# Design review: an antibody Fv against D-alanyl carrier protein

The target is D-alanyl carrier protein from Bacillota.

Target sequence: MLKMEEKILDLLEEICEDDIIREERDMDLFEEDILDSLGFAELLTRIEEETGVIISPSEVVRDDINTVNKILELVKSKKQG

Starting Fv, with heavy (H:) and light (L:) chains each numbered sequentially: VH: EVQLVQSGAEVKKPGSSVKVSCKASGGSISDLIISWVRQAPGQGLEWMGVIDPRYDEINYAQKFQGRVTITADESTSTAYMELSSLRSEDTAVYYCARPRKSHRRRGQILYWGQGTLVTVSS VL: NFMLTQPHSVSESPGKTVTISCTRSSGSIGSNTVQWYQQRPGSAPTTVIYDNNKRLSGVPDRFSGSIDSSSNSASLTISGLKTEDEADYYCQSTDSSGTILVFGGGTKLTVL

Structure prediction before any mutation:
């Protein structure tokens, strides 16, 4: 498992206050009321702090980042550049 | 892969107490959200109580109120259930169980310990 | 408070589909989530279904859960039945606070 991926999972568990995000990587976090707009904004800030990857809220639509796997792929793509 | 490892089987006399331990994998306080469930021989599952040390919260089933004490020790990653004034009807397998860590969803048990048989006989 | 009622036993042949019901005595089945646990003889329970219809990681997709508000019940459905599915099955929900766990009486599934 990549160190960056583990960092993102740790952040998600912390912000969501729910460890199910590690088990259910394709669950819609917003529909399940596990992550909300405030939590997502916090996540983006924390991703920048922990990984250096910058994701502007204005550059993503909800359906592109509504699961753990989609968030992981977005961070990977931004890191690679 | 969550592991909950419970202490070994015990034989107790009526009127005594038993203290069952449940060691959780991981080292965080949230790994010590533990529910206790028992099962008498040939019977169903019966909830006893839950501890959530993140919020200093302990809840007991009304049936066991006054006889059960549930605690957690973060330094050893271990939860405990102590049942006092034992009767033969308390003969059962005692399970610890870890729910989903979300406070509002902790009624959803995800992982179970292997169980501890407590036999109460004269 | 309420009770969860399950049939005492069900049986079905390998390869077939079985449904185990769990009926709530008062209040709506949808007010609180329903979980399902499998207990093979001599073993600890394991979680099969949580949050009404979600499978825990490692549970085969032939296990499914559902709720039905019209009958005020939850169901566990096992398709493609295998002899290893022979076990006791318990449904479980919570009181309105989400804190007190309420278990059904259990259903013995026989595969023959």
């Amino acid at each position: 498992m990549l160190k960056m991926e583990e960092k993102i999972l740790d952040l998600l568990e912390e912000i969501c206050e729910d460890d199910i995000i590690r088990e259910e990587r394709d669950m819609d976090l917003f529909e399940e009321d596990i992550l909300d707009s405030l939590g997502f904004a916090e996540l983006l800030t924390r991703i920048e702090e922990e990984t250096g990857v910058i994701i502007s809220p204005s550059e993503v639509v909800r359906d592109d980042i509504n699961t753990v796997n989609k968030i992981l792929e977005l961070v990977k793509s931004k890191k690679q550049g | 892969e969550v592991q909950l490892v419970q202490s070994g089987a015990e034989v107790k006399k009526p009127g005594s107490s038993v203290k069952v331990s449940c060691k959780a994998s991981g080292g965080s306080i949230s790994d010590l959200i533990i529910s206790w469930v028992r099962q008498a021989p040939g019977q169903g599952l019966e909830w006893m109580g839950v501890i959530d040390p993140r919020y200093d919260e302990i809840n007991y089933a009304q049936k066991f109120q006054g006889r059960v004490t549930i605690t957690a020790d973060e330094s050893t990653s271990t939860a405990y259930m102590e049942l006092s004034s034992l009767r033969s009807e308390d003969t059962a397998v005692y399970y610890c169980a870890r729910p989903r860590k979300s406070h509002r969803r902790r009624g959803q048990i995800l992982y179970w310990g292997q169980g501890t048989l407590v036999t109460v006989s004269s | 408070n309420f009770m969860l009622t399950q049939p005492h036993s069900v049986s079905e042949s390998p390869g077939k589909t079985v449904t185990i019901s769990c009926t709530r005595s008062s209040g709506s089945i949808g007010s609180n989530t329903v979980q399902w646990y499998q207990q093979r003889p001599g073993s600890a329970p394991t979680t099969v279904i949580y949050d009404n219809n979600k499978r825990l990681s490692g549970v085969p997709d032939r296990f499914s859960g559902s709720i039905d508000s019209s009958s005020n019940s939850a169901s566990l459905t096992i398709s493609g039945l295998k002899t290893e599915d022979e076990a006791d099955y318990y449904c479980q929900s919570t009181d309105s606070s989400g804190t007190i766990l309420v278990f059904g009486g259990g259903t013995k599934l026989t595969v023959l």

All structures and binding changes here come from computational prediction, with none measured in the lab.

## L:p.Lys54Arg

L:Lys54, in CDR-L2, rests against target Met27 and Glu32 and forms a salt bridge with the latter. Following L:p.Lys54Arg, the binder is predicted to bind much more tightly, and this variant becomes the incumbent.

Arginine keeps the same partners, though its broader guanidinium group may suit them better. In CDR-H3, H:Arg98 gains a salt bridge to target Glu23, while H:Lys101 and H:Ser102 gain hydrogen bonds to target Asp19 and Asp18, respectively. That Asp18 loses its packing with H:Arg100 and its bridge to H:Arg105.

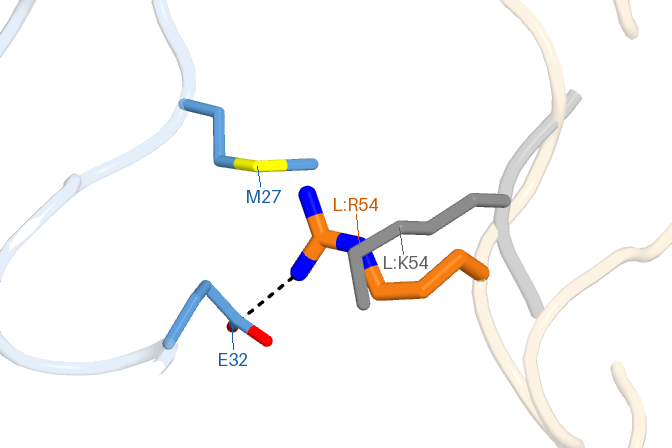
L:p.Lys54Arg, with the old side chain gray, the new one orange, and target Met27 and Glu32 blue. These views use one predicted model apiece and draw its polar contacts as dashes; the text counts only contacts that most of the models share.

## H:p.Lys101Leu and L:p.Arg54Lys

H:Lys101 bridges to target Glu13 and holds target Asp19 through packing and backbone hydrogen bonds; L:Arg54 engages target Met27 and Glu32. The predicted binding verdict on the pair: greatly worsened.

Leucine retains the Asp19 contacts but cannot pair with Glu13. L:Lys54 keeps its partners, while H:Arg98 loses its bridge to target Glu23. Both the lost charge and the reversion may contribute.

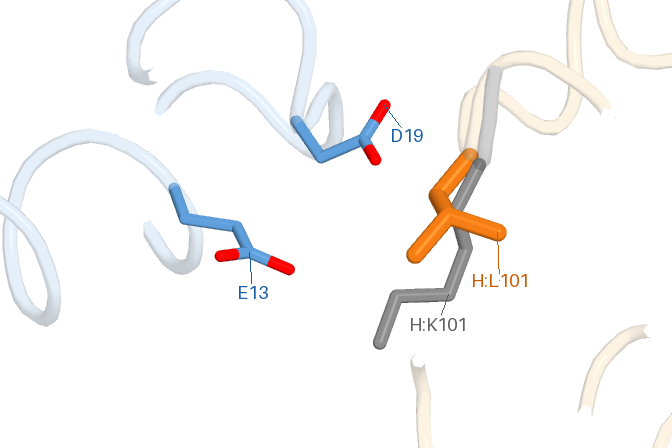
H:p.Lys101Leu beside target Glu13 and Asp19.

## H:p.Lys101Tyr

This variant changes only H:Lys101, the partner of target Glu13 and Asp19. The mutation is likely a setback for predicted binding.

Tyrosine keeps the backbone bonds and lies against target Glu17 and Asp19, but the Glu13 bridge disappears, as does that between H:Arg98 and target Glu23. Aromatic packing probably substitutes poorly for positive charge on this acidic surface.

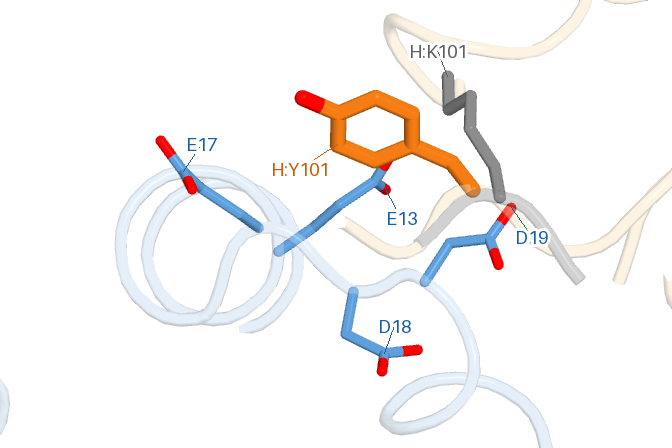
H:p.Lys101Tyr with target Glu13, Glu17, Asp18 and Asp19.

## H:p.Leu110His

H:Leu110, in CDR-H3, only grazes target Ile20 and Glu23. With histidine there, computed affinity falls far below the incumbent's.

The complex cannot be placed reliably, so new contacts are unknown. A polar ring may be a poor neighbour for the hydrophobic Ile20.

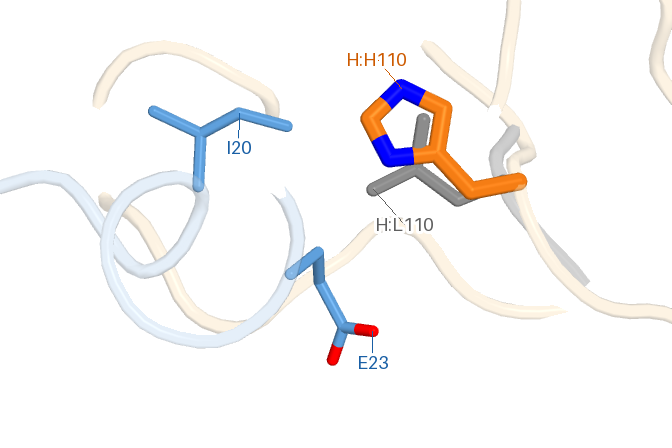
H:p.Leu110His laid onto the incumbent's pose, near target Ile20 and Glu23.

## H:p.Pro99Glu and H:p.Arg105Tyr

H:Pro99 has no stable target contact, while H:Arg105 hydrogen-bonds to the backbone of target Glu32. Following both mutations, the binder is expected to bind more tightly, and the pair is carried forward.

H:Glu99 merely brushes target Asp19, and H:Tyr105 target Asp18. The H:Lys101 bridge to target Glu13 and an L:Ser57 hydrogen bond to target Glu24 disappear, but so does a close approach between L:Asp51 and target Glu32. Relief of that repulsion may help, although the contacts give no clear explanation and neither mutation is isolated.

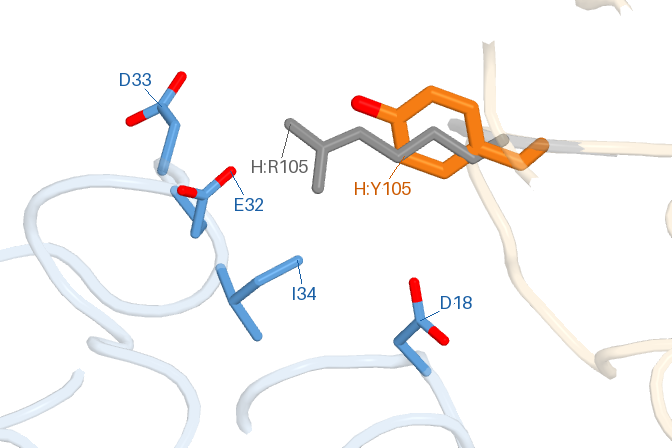
H:p.Arg105Tyr with target Asp18, Glu32, Asp33 and Ile34.

## H:p.Ser102Lys and L:p.Tyr50Glu

H:Ser102 touches and hydrogen-bonds to target Asp18. Framework residue L:Tyr50 lies against target Ile20 and Glu24, hydrogen-bonding to the latter. The computed binding verdict: sharply worsened.

No dependable pose emerges. Glutamate could repel Glu24 and sacrifice ring packing, while lysine could crowd the serine's site.

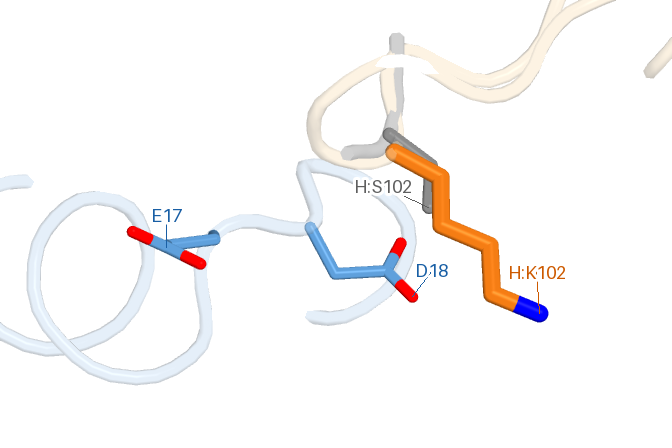
H:p.Ser102Lys beside target Glu17 and Asp18.

## H:p.Ser102Lys and H:p.Leu110Lys

Lysines replace H:Ser102, which bonds to target Asp18, and H:Leu110, which now rests on target Ile20. The predictions make this a major setback.

The binding geometry is uncertain. Either lysine could be responsible, but the result suggests that added positive charge must also fit its site, even on an acidic target.

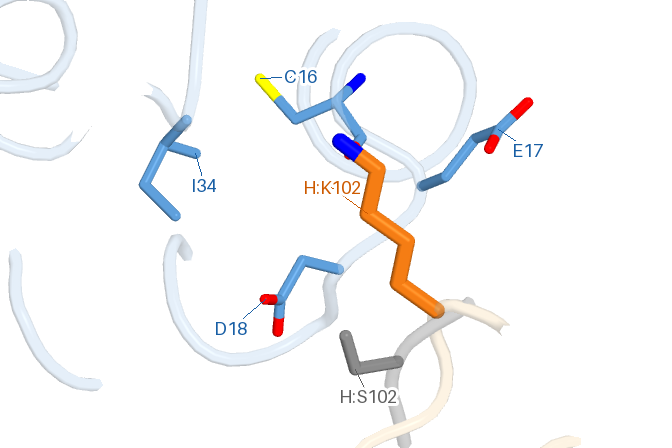
H:p.Ser102Lys with target Cys16, Glu17, Asp18 and Ile34.

## H:p.Leu110Ile

H:Leu110, against target Ile20, is exchanged for its isomer. Modelled affinity roughly matches the incumbent's, and leucine stays.

Isoleucine makes only glancing contact with target Ile20 and Glu23. Aliphatic character seems to matter more here than exact shape.

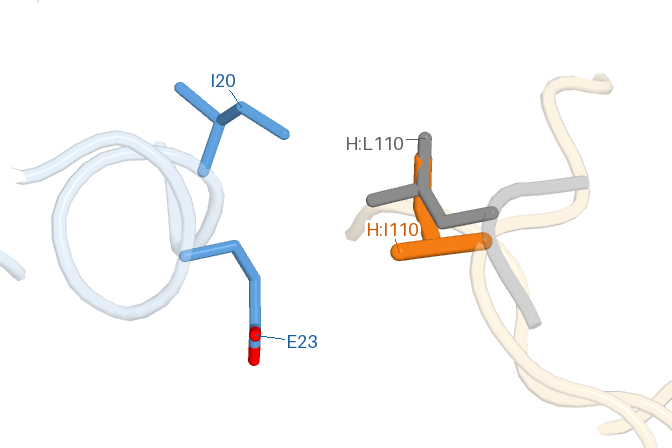
H:p.Leu110Ile near target Ile20 and Glu23.

## H:p.Arg100Tyr and H:p.Lys101Val

H:Arg100 forms a salt bridge with target Asp18 and leans on target Ile20; H:Lys101 holds target Asp19. Following these mutations, the binder is predicted to bind far less tightly.

There is no trustworthy pose to inspect. Removing neighbouring positive charges beside these aspartates is a plausible cause.

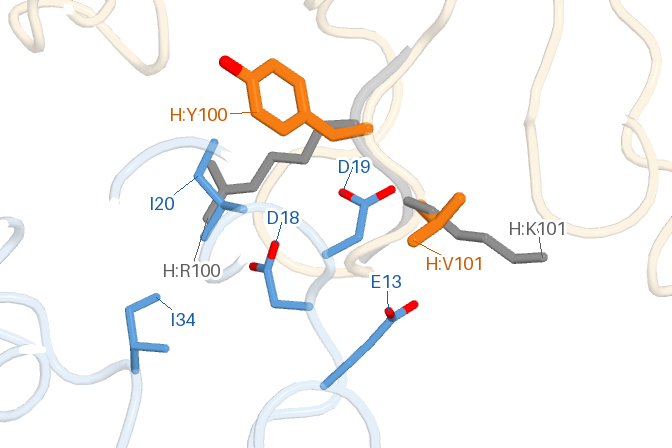
H:p.Arg100Tyr and H:p.Lys101Val laid onto the incumbent's pose, with target Glu13, Asp18, Asp19, Ile20 and Ile34.

## H:p.Ser102Tyr and L:p.Arg54Met

H:Ser102 bonds to target Asp18, while L:Arg54 touches target Met27 and pairs with target Glu32. The modelled binding verdict: much worsened.

H:Tyr102 spreads over target Glu13, Glu17 and Asp18, hydrogen-bonding to Glu13, and H:Lys101 regains its salt bridge. However, main-chain bonds from H:Lys101 to target Asp19 and H:His103 to target Glu17 vanish, and L:Met54 retains only packing against Glu32. The new contacts probably cannot offset the lost backbone pairing and Glu32 bridge.

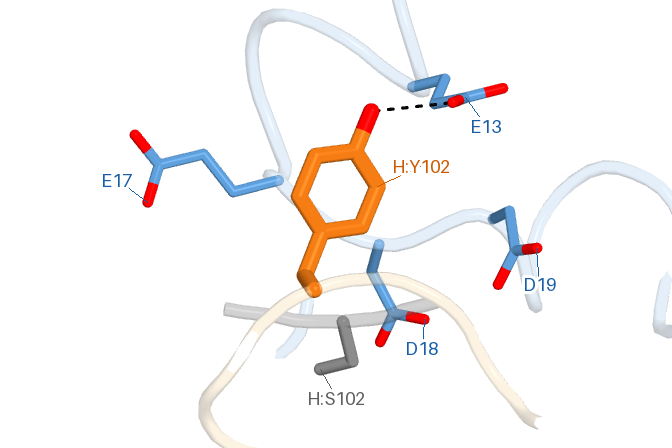
H:p.Ser102Tyr with target Glu13, Glu17, Asp18 and Asp19.

## H:p.Tyr111Ile and L:p.Tyr50Phe

H:Tyr111 touches and hydrogen-bonds to target Glu23; L:Tyr50 does likewise with target Glu24 and also contacts target Ile20. The pair is likely a wash for predicted binding, so the incumbent stands.

H:Ile111 scarcely reaches Glu23, against which H:Arg98 now packs. L:Phe50 preserves the ring contacts without the hydrogen bond. Both hydroxyls appear dispensable, unless opposing effects cancel.

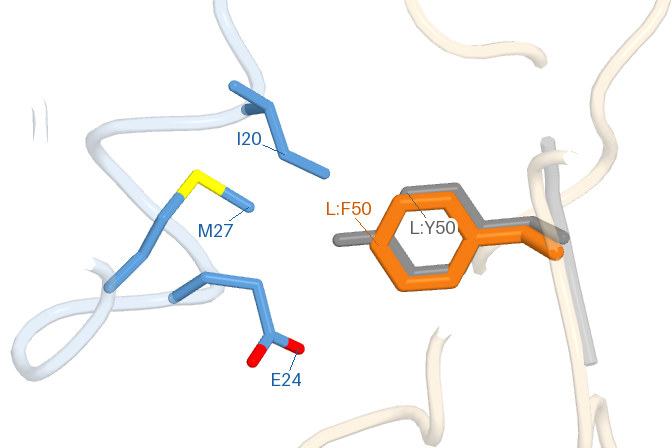
L:p.Tyr50Phe with target Ile20, Glu24 and Met27.

## L:p.Arg54Tyr

L:Arg54 sits against target Met27 and Glu32, pairing with the latter's charge. With tyrosine in its place, predicted affinity decreases relative to the incumbent.

The packing survives, but a hydrogen bond replaces the salt bridge, suggesting that Glu32 prefers a charged partner.

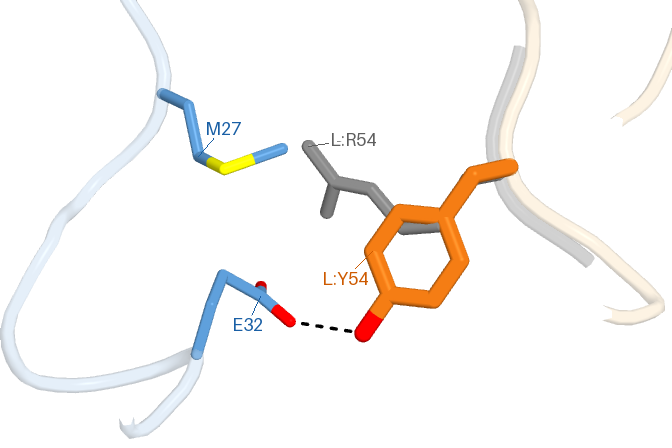
L:p.Arg54Tyr beside target Met27 and Glu32.

## H:p.Arg100Leu and L:p.Arg54Phe

Hydrophobic residues replace H:Arg100 and L:Arg54, which bridge to target Asp18 and Glu32, respectively. Following the exchange, the binder is expected to hold the target much less tightly.

Its placement is unresolved. Neither replacement can form a salt bridge, which may account for the decline.

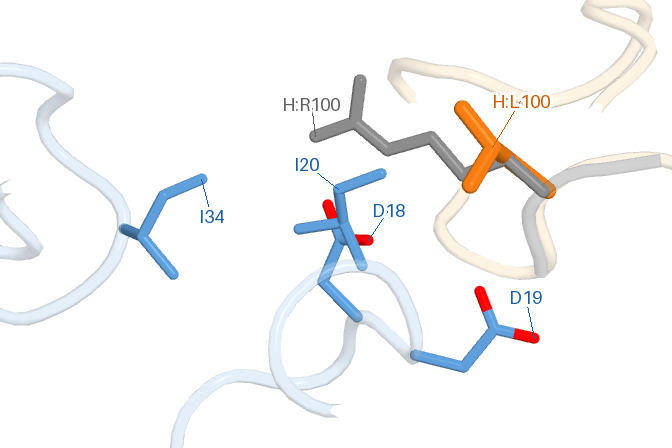
H:p.Arg100Leu laid onto the incumbent's pose, with target Asp18, Asp19, Ile20 and Ile34.

## H:p.Arg100His

Here H:Arg100, the partner of target Asp18 and Ile20, changes alone. The predicted binding verdict: severely worsened.

No reliable arrangement is found. Histidine is shorter and mostly neutral, so it probably lacks the reach and charge this site needs.

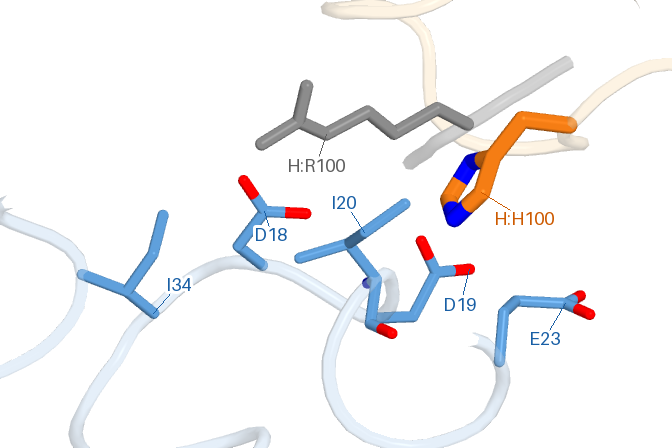
H:p.Arg100His with target Asp18, Asp19, Ile20, Glu23 and Ile34.

## H:p.Arg98Lys and H:p.His103Arg

H:Arg98 bridges to target Asp19 and Glu23; H:His103 meets target Glu17 through packing and a main-chain hydrogen bond. The pair is predicted to be a large improvement and becomes the incumbent.

H:Arg103 keeps those contacts and adds a salt bridge to Glu17, while H:Lys98 retains only the Asp19 bridge. The new charge pair is a plausible cause, but neither mutation is tested alone.

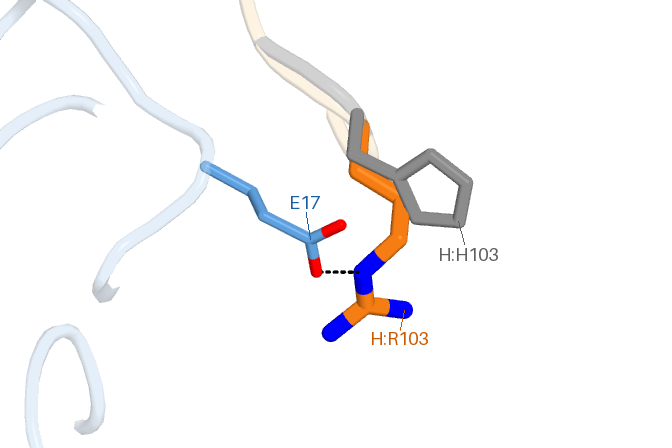
H:p.His103Arg beside target Glu17.

## H:p.Lys101Arg

H:Lys101 lies against target Asp19 and bonds to it through the backbone. With arginine, computed affinity is about level with the incumbent's, and lysine stays.

The contacts are unchanged, consistent with either long, positive side chain serving here.

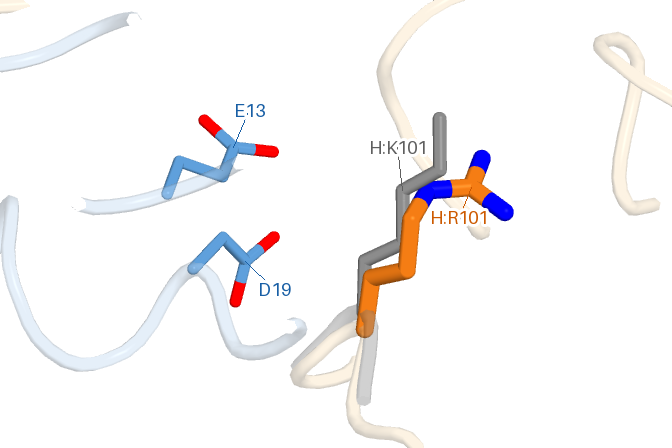
H:p.Lys101Arg with target Glu13 and Asp19.

## The resulting design and what the target wants

The best design carries H:p.Arg98Lys, H:p.Pro99Glu, H:p.His103Arg, H:p.Arg105Tyr and L:p.Lys54Arg. It ranks far above the start in predicted binding, with a confidently modelled interface.

Final sequence: VH: EVQLVQSGAEVKKPGSSVKVSCKASGGSISDLIISWVRQAPGQGLEWMGVIDPRYDEINYAQKFQGRVTITADESTSTAYMELSSLRSEDTAVYYCAKERKSRRYRGQILYWGQGTLVTVSS VL: NFMLTQPHSVSESPGKTVTISCTRSSGSIGSNTVQWYQQRPGSAPTTVIYDNNRRLSGVPDRFSGSIDSSSNSASLTISGLKTEDEADYYCQSTDSSGTILVFGGGTKLTVL

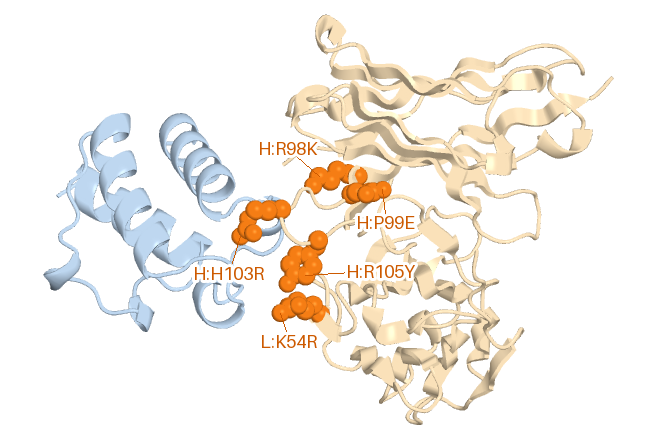
The whole final complex, with the target pale blue, the binder pale orange, and side chains that differ from the start as orange spheres.

The predictions favor well-placed positive charges around the target's acidic surface: H:Arg100 at target Asp18 and L:Arg54 at target Glu32 have the clearest support, along with lysine or arginine at H:101 beside target Asp19. H:Lys98 and H:Arg103, facing target Asp19 and Glu17, are supported only as a pair, as are H:Glu99 and H:Tyr105.

They also favor covering target Ile20 with an aliphatic residue at H:110 and probably an aromatic ring at L:50. Keeping H:Ser102 small may preserve CDR-H3's backbone pairing, although the evidence there and at L:50 comes only from combined mutations. The changes they disfavor are neutral replacements at H:100, H:101 or L:54, polar residues at H:110 and, more tentatively, bulk at H:102 or an acid at L:50.